Designing a minibinder against a Bacillales group-specific protein

The target was a group-specific protein from Bacillales, or possibly one domain of it. The site ran across helices, strands and loops, with acidic side chains scattered among hydrophobic ones.

Target sequence: MKILYGVEAGYIIQDVPEFMNLIKNNTELFDFQQSIFLFEERTHAEFTKSVLVDAGLFEEFFNLYYIKSGVKGETFEDFAIEIESGVCLFTELLSAFTITGGNKEDIRMAVYQFQEHLVFTAKEEKMPAVYFTELHLKDLIIGIAEAYDIQVSFLDLDK

Starting binder, 63 residues: PRWGIILREEPAFKRELAALYREHKGRLDELVRSGGSFAEIAALLHEYGAKSREITERFERQQ

Predicted starting complex, target first:
Amino acid sequence: MKILYGVEAGYIIQDVPEFMNLIKNNTELFDFQQSIFLFEERTHAEFTKSVLVDAGLFEEFFNLYYIKSGVKGETFEDFAIEIESGVCLFTELLSAFTITGGNKEDIRMAVYQFQEHLVFTAKEEKMPAVYFTELHLKDLIIGIAEAYDIQVSFLDLDK
Amino acid sequence: PRWGIILREEPAFKRELAALYREHKGRLDELVRSGGSFAEIAALLHEYGAKSREITERFERQQ
Repeated sequence: MKILYGVEAGYIIQDVPEFMNLIKNNTELFDFQQSIFLFEERTHAEFTKSVLVDAGLFEEFFNLYYIKSGVKGETFEDFAIEIESGVCLFTELLSAFTITGGNKEDIRMAVYQFQEHLVFTAKEEKMPAVYFTELHLKDLIIGIAEAYDIQVSFLDLDK
Repeated sequence: PRWGIILREEPAFKRELAALYREHKGRLDELVRSGGSFAEIAALLHEYGAKSREITERFERQQ
């Protein structure tokens, strides 16, 4: 899992190859999907934003959490974009947590109760699952954890 | 952080942005076919961007 920076352009940008080439030639573009340029380097995202502002085509700047694999929840498409190599979550509207304690049966039951509230569950080999939920549901997750006597730890997505 | 992420899935918003795109794509194609200048293309793109922002701001106020 890693941070990407997304720069959204007006949809017409894909029909203006001069701008597409300018961005591709002056940055290390990670991907381009749904009119969003994706970058690993913030400075490349800021350069792209500057170019788009000058052209009148800048729409939005996003912090994204890139994850190669996992399980989509029912509301996934409201909070993420899918690219060929994985998924990008719009972190500003989400909270993420791991399970840090509890017996196996309590955890299994709590996870069952979490399911309808999850946007995405990140699964990496040899790593604990990371659960993503809407930001406003953080207290609900804590309440479920307390009810099932398990412990959860929330991640700082701004890093 | 904006309503923009959730807003992008709103059907009425998507319809207005799609209509804006179709209109300006048609005008861009005509400029290219007729040998339109860089200045004419830049003006078209600035007009498109301004209207796109107006649509977005209107829907954000409705949220």

At the outset, the binder's second helix lay against target Tyr11, Ile12 and Asp15, and its third ran past target Phe19 and along Asp54 to Glu59. All structures and outcomes here came from comparing computed predictions, and none was measured. Each variant carried swaps in the binder and was judged against the best design so far, the reference.

1. R2H reduced predicted binding. Binder Arg2, in the opening loop, had no stable partner on the target, yet with histidine there the binder could not be placed reliably. The contacts did not explain the loss.

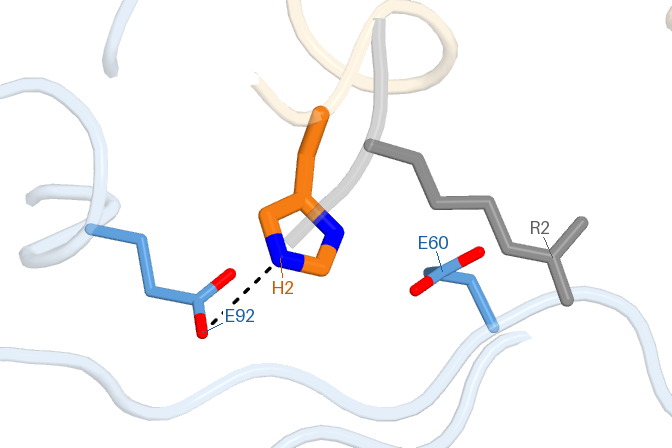
R2H, with the old side chain in gray, the new one in orange, and target Glu60 and Glu92 in blue. These views use one predicted model apiece and draw its polar contacts as dashes; a bond that most other predictions lack is treated as absent in the text.

2. Together, R2H, I5L and Y21A greatly reduced predicted binding. Binder Ile5 had only grazed target Asp78, but Tyr21, on the second helix, had rested against target Tyr11, Ile12 and Asp15 and hydrogen-bonded to the last. Losing its ring and hydroxyl plausibly hurt, though the new complex was uncertain and R2H was already harmful alone.

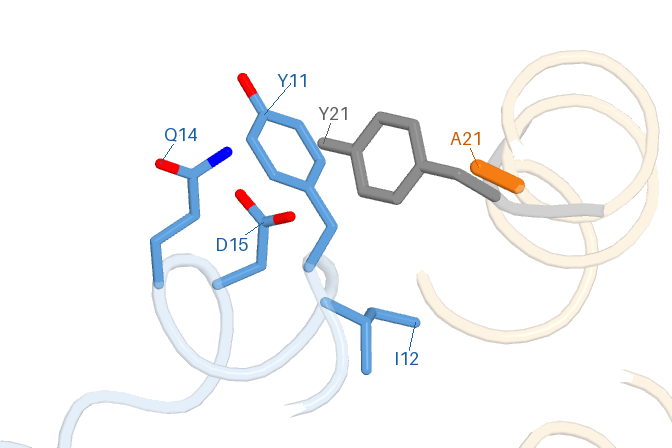
Y21A, overlaid on the reference pose, with target Tyr11, Ile12, Gln14 and Asp15.

3. With R2K, predicted binding was reduced. Lysine kept the positive charge, yet no dependable binding arrangement emerged, so charge alone apparently did not account for arginine's advantage. The starting design remained the reference.

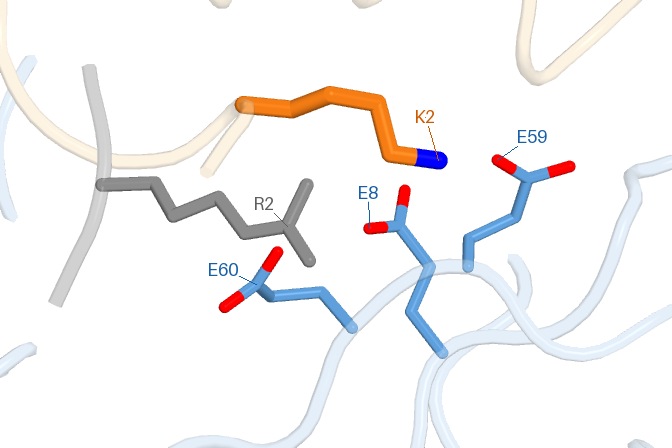
R2K, overlaid on the reference pose, with target Glu8, Glu59 and Glu60.

4. The pair L17K and H24F, both on the second helix, greatly improved predicted binding. Binder Leu17 had made no lasting contact, whereas lysine formed a salt bridge with target Glu59. Position 24 only brushed target Ile12, before and after. Elsewhere, binder Arg2 settled against target Leu93, and binder Arg8 gained a hydrogen bond to target Gln34. The salt bridge was a plausible contributor, though neither swap was made alone. Both were carried forward.

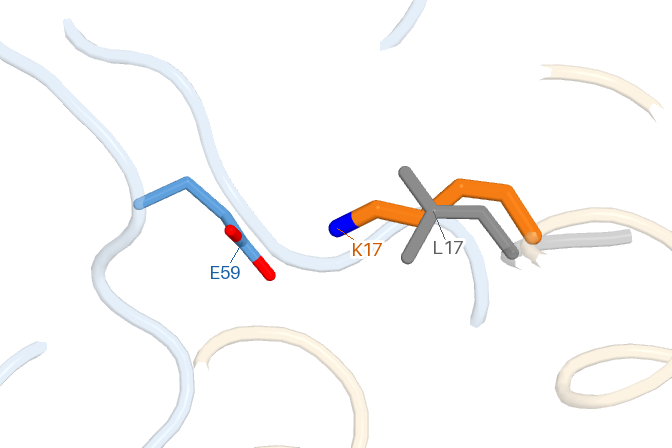
L17K, shown with target Glu59.

5. Y48L sharply reduced predicted binding. From the third helix, binder Tyr48 had nestled against target Gly10, Ile12 and Leu57 while hydrogen-bonding to the backbone of Tyr11 and Ile12. Leucine is shorter and has no hydroxyl, which probably explained why the variant found no convincing position on the target.

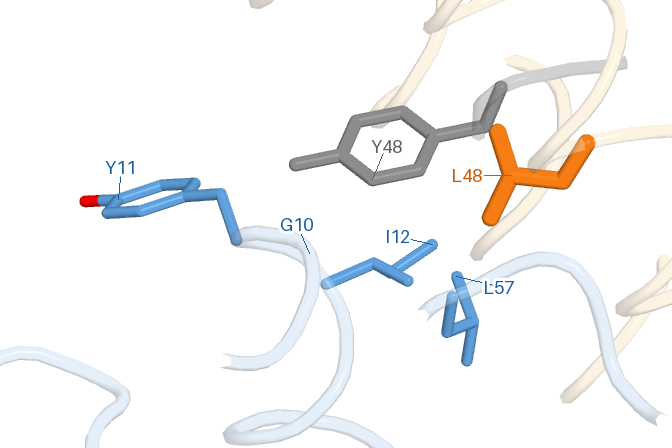
Y48L, shown with target Gly10, Tyr11, Ile12 and Leu57.

6. When E9K, K25I and H46K were combined, predicted binding was reduced. Binder Lys9 removed a like-charge pairing with target Glu77 and hydrogen-bonded to its backbone. However, binder Ile25 could not keep the salt bridge to target Asp15, and binder Lys46, while still bonded to the backbone of target Asp54, lost histidine's fit against Ala55 and Gly56. Those losses may have outweighed any gain.

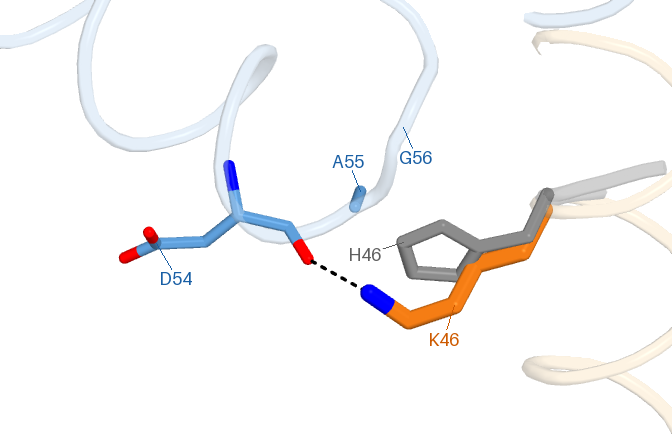
H46K, shown with target Asp54, Ala55 and Gly56.

7. The swaps R8L, E9N and G49Q brought a large reduction in predicted binding. Leucine could reproduce neither the salt bridge from binder Arg8 to target Glu8 nor its hydrogen bond to target Gln34. Binder Gly49 had just reached target Gly56, so glutamine may have crowded that spot. The complex was too uncertain to apportion blame.

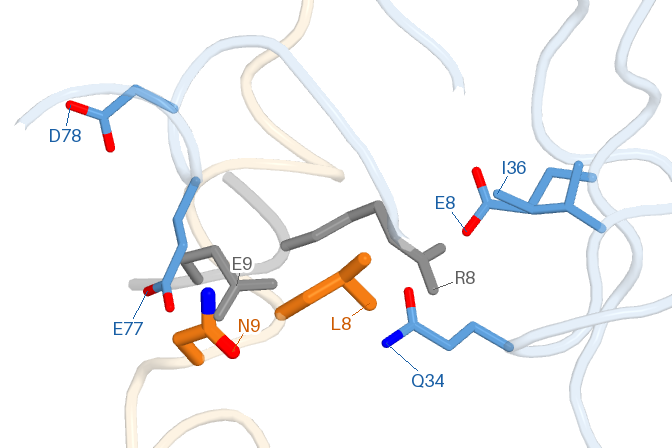
R8L and E9N, shown with target Glu8, Gln34, Ile36, Glu77 and Asp78.

8. T56V, on the third helix, reduced predicted binding. Threonine had lightly touched target Glu59, while valine made no consistent contact, and binder Ile6 also came away from target Leu93. A hydroxyl may suit that acidic neighbor better than a methyl group, although so faint a contact was thin evidence.

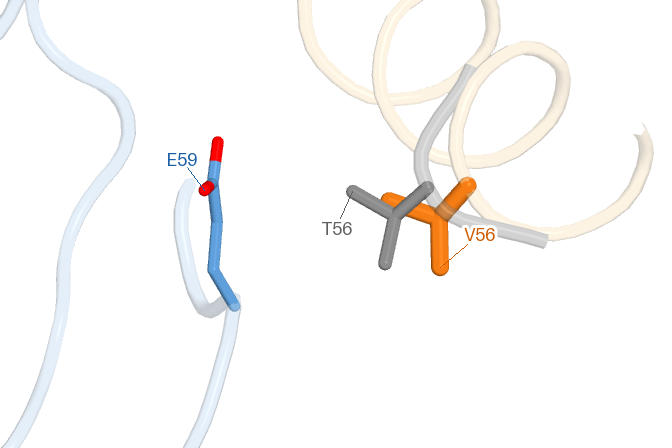
T56V, shown with target Glu59.

9. On its own, E9N improved predicted binding. Binder Glu9, in a loop, had held its negative charge close to target Glu77. Neutral asparagine hydrogen-bonded to that residue's backbone instead, presumably trading repulsion for attraction. This variant became the reference, and it suggested that the trouble in variant 7 lay with R8L, G49Q or both.

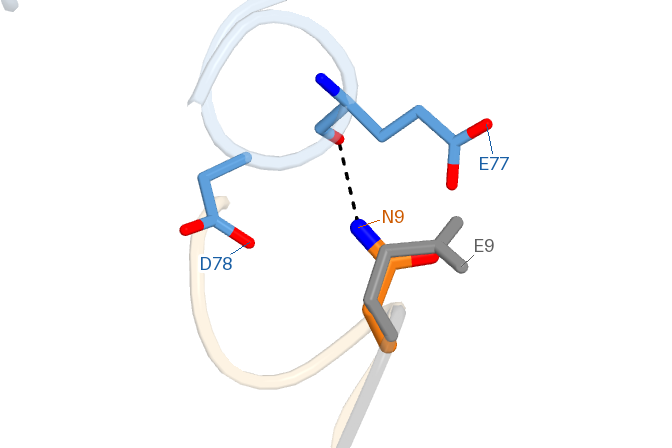
E9N, shown with target Glu77 and Asp78.

10. R2F with N9H left predicted binding essentially unchanged. Binder Phe2 leaned on target Leu93 as arginine had, and binder His9 kept the hydrogen bond to the backbone of target Glu77. Added contacts, from His9 to target Asp78 and from binder Pro1 to target Glu92, brought no clear benefit, and neither swap was kept.

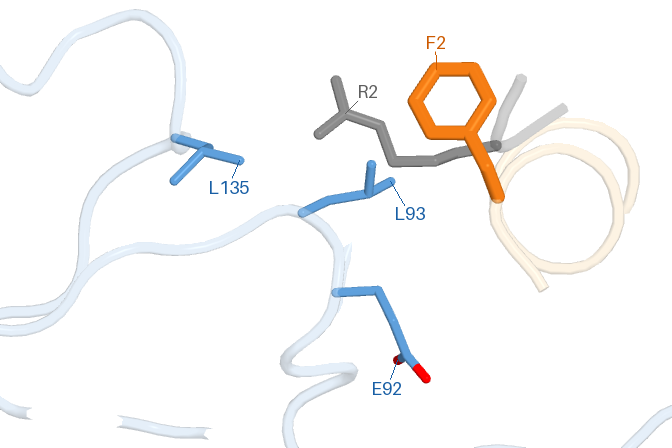
R2F, shown with target Glu92, Leu93 and Leu135.

11. After K17N, predicted binding was reduced. The shorter, uncharged asparagine lost the salt bridge to target Glu59, and the bridge between binder Lys25 and target Asp15 disappeared too. This supported the idea that a long, positive side chain at position 17 had contributed to variant 4.

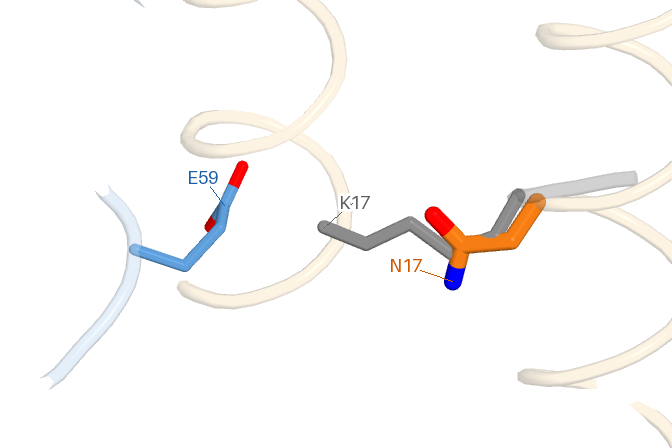
K17N, shown with target Glu59.

12. Combining F24L, Y48P and S52A reduced predicted binding severely. Binder Phe24 had only skimmed target Ile12, but proline removed the Tyr48 ring and its bond to the backbone of target Tyr11, and may have distorted the third helix. Alanine also lacked the hydroxyl that had linked binder Ser52 to target Glu59. No trustworthy complex emerged, and variant 5 made the lost tyrosine a likely cause.

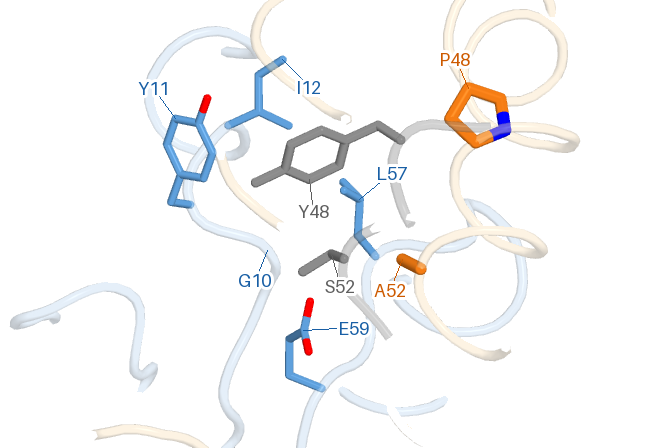
Y48P and S52A, shown with target Gly10, Tyr11, Ile12, Leu57 and Glu59.

13. With R8Y, K17G and L28Q, predicted binding was greatly reduced. Binder Arg8 had hydrogen-bonded to target Gln34, binder Lys17 had paired with target Glu59, and binder Leu28 had covered target Ile12. The swaps removed two positive charges, made a hydrophobic contact polar and put a flexible glycine in a helix. Any of these could have left the binder without a clear placement.

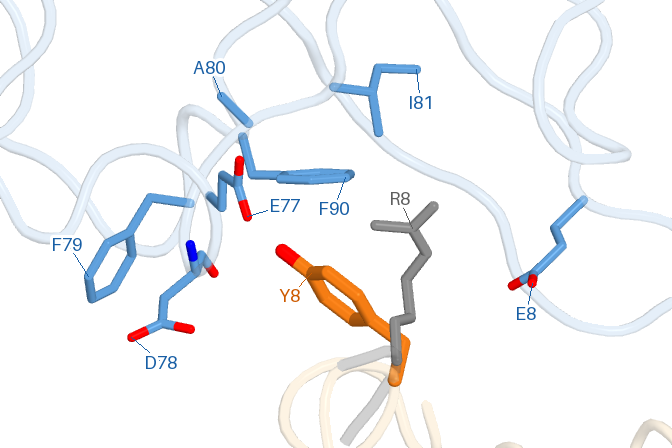
R8Y, overlaid on the reference pose, with target Glu8, Glu77 through Ile81, and Phe90.

14. The trio R2L, F24H and A42L improved predicted binding. Where binder Arg2 had met only target Leu93, leucine also reached Glu60, Phe62 and Glu92. On the third helix, Leu42 lay against target Phe19 and Ala55, which alanine had not engaged, and binder Phe38 joined it on Phe19. Binder Asn9 added a hydrogen bond to target Asp78, while the restored His24 still only grazed target Ile12. Broader hydrophobic contact probably helped, though no swap could be credited separately. This became the reference.

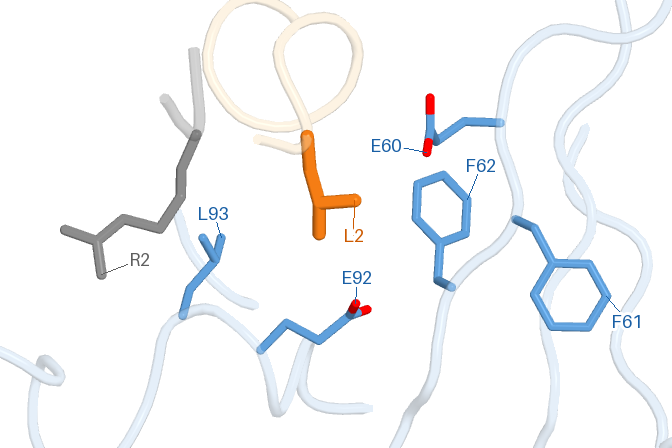
R2L, with the earlier binder overlaid on the new pose, and target Glu60, Phe61, Phe62, Glu92 and Leu93.

15. K17R made no appreciable difference to predicted binding. In this reference, binder Lys17 only just reached target Glu59, and arginine made similarly faint contact with Glu8 and Glu59. Binder Ile5 gained target Leu93 as binder Leu2 lost target Phe62. Either positive side chain seemed acceptable, and lysine stayed.

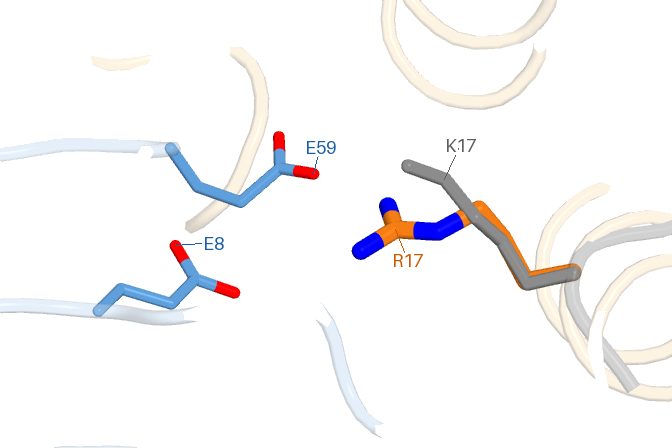
K17R, shown with target Glu8 and Glu59.

16. Following H24Y, predicted binding was about the same. Tyrosine merely brushed target Ile12, as histidine and phenylalanine had, suggesting a peripheral position. Contacts from binder Leu2 to target Glu60 and from binder Asn9 to target Asp78 lapsed at no evident cost. Histidine was retained.

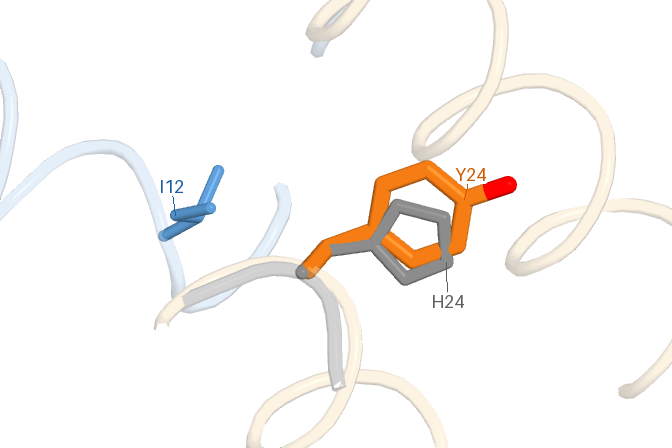
H24Y, shown with target Ile12.

17. I5N, on the first helix, left predicted binding effectively unchanged. Isoleucine had sat against target Phe62 and Phe90. Asparagine kept the Phe90 contact and hydrogen-bonded to the backbone of target Glu77 and Ala80, while its own backbone bonded to that of Asp78. Binder Pro1 and Ile6 gained contacts, but binder Leu2 lost target Glu60, Phe62 and Glu92. Gains and losses apparently balanced, and the reference stood.

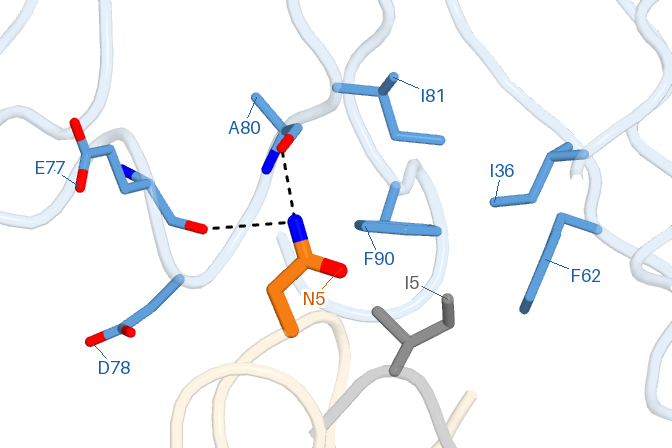
I5N, shown with target Phe62, Glu77, Asp78, Ala80 and Phe90.

The best design overall was variant 14, whose modelled interface was confident and whose predicted binding was greatly improved over the start. It carried R2L, E9N, L17K and A42L.

Final sequence: PLWGIILRNEPAFKREKAALYREHKGRLDELVRSGGSFAEILALLHEYGAKSREITERFERQQ

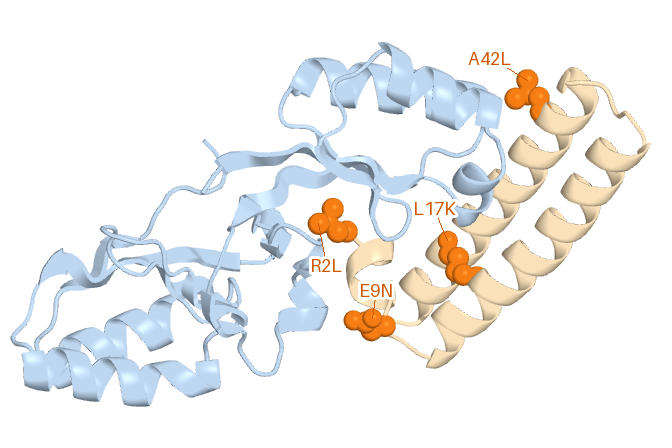
The final complex, with the target in pale blue, the binder in pale orange, and side chains that differ from the start as orange spheres.

What, then, did this target want? The predictions favored tyrosine at binder position 48, with its ring against target Ile12 and Leu57 and its hydroxyl bonded to the target backbone. Around it, binder Tyr21, Leu28, Phe38, Leu42 and Leu45 covered the surface around target Ile12 and Phe19, while binder His46, Ser52 and Arg53 supplied hydrogen bonds, though none of these was tested alone.

Near the target's acidic residues, the predictions favored a long, positive side chain at binder position 17 and a neutral hydrogen-bonding one at 9, and probably arginine at 8. Leucine appeared to suit position 2, whereas 5 and 24 tolerated alternatives. They argued against a negative charge at 9, valine at 56, histidine or lysine at 2 in the starting design, and, most clearly, giving up the tyrosine at 48.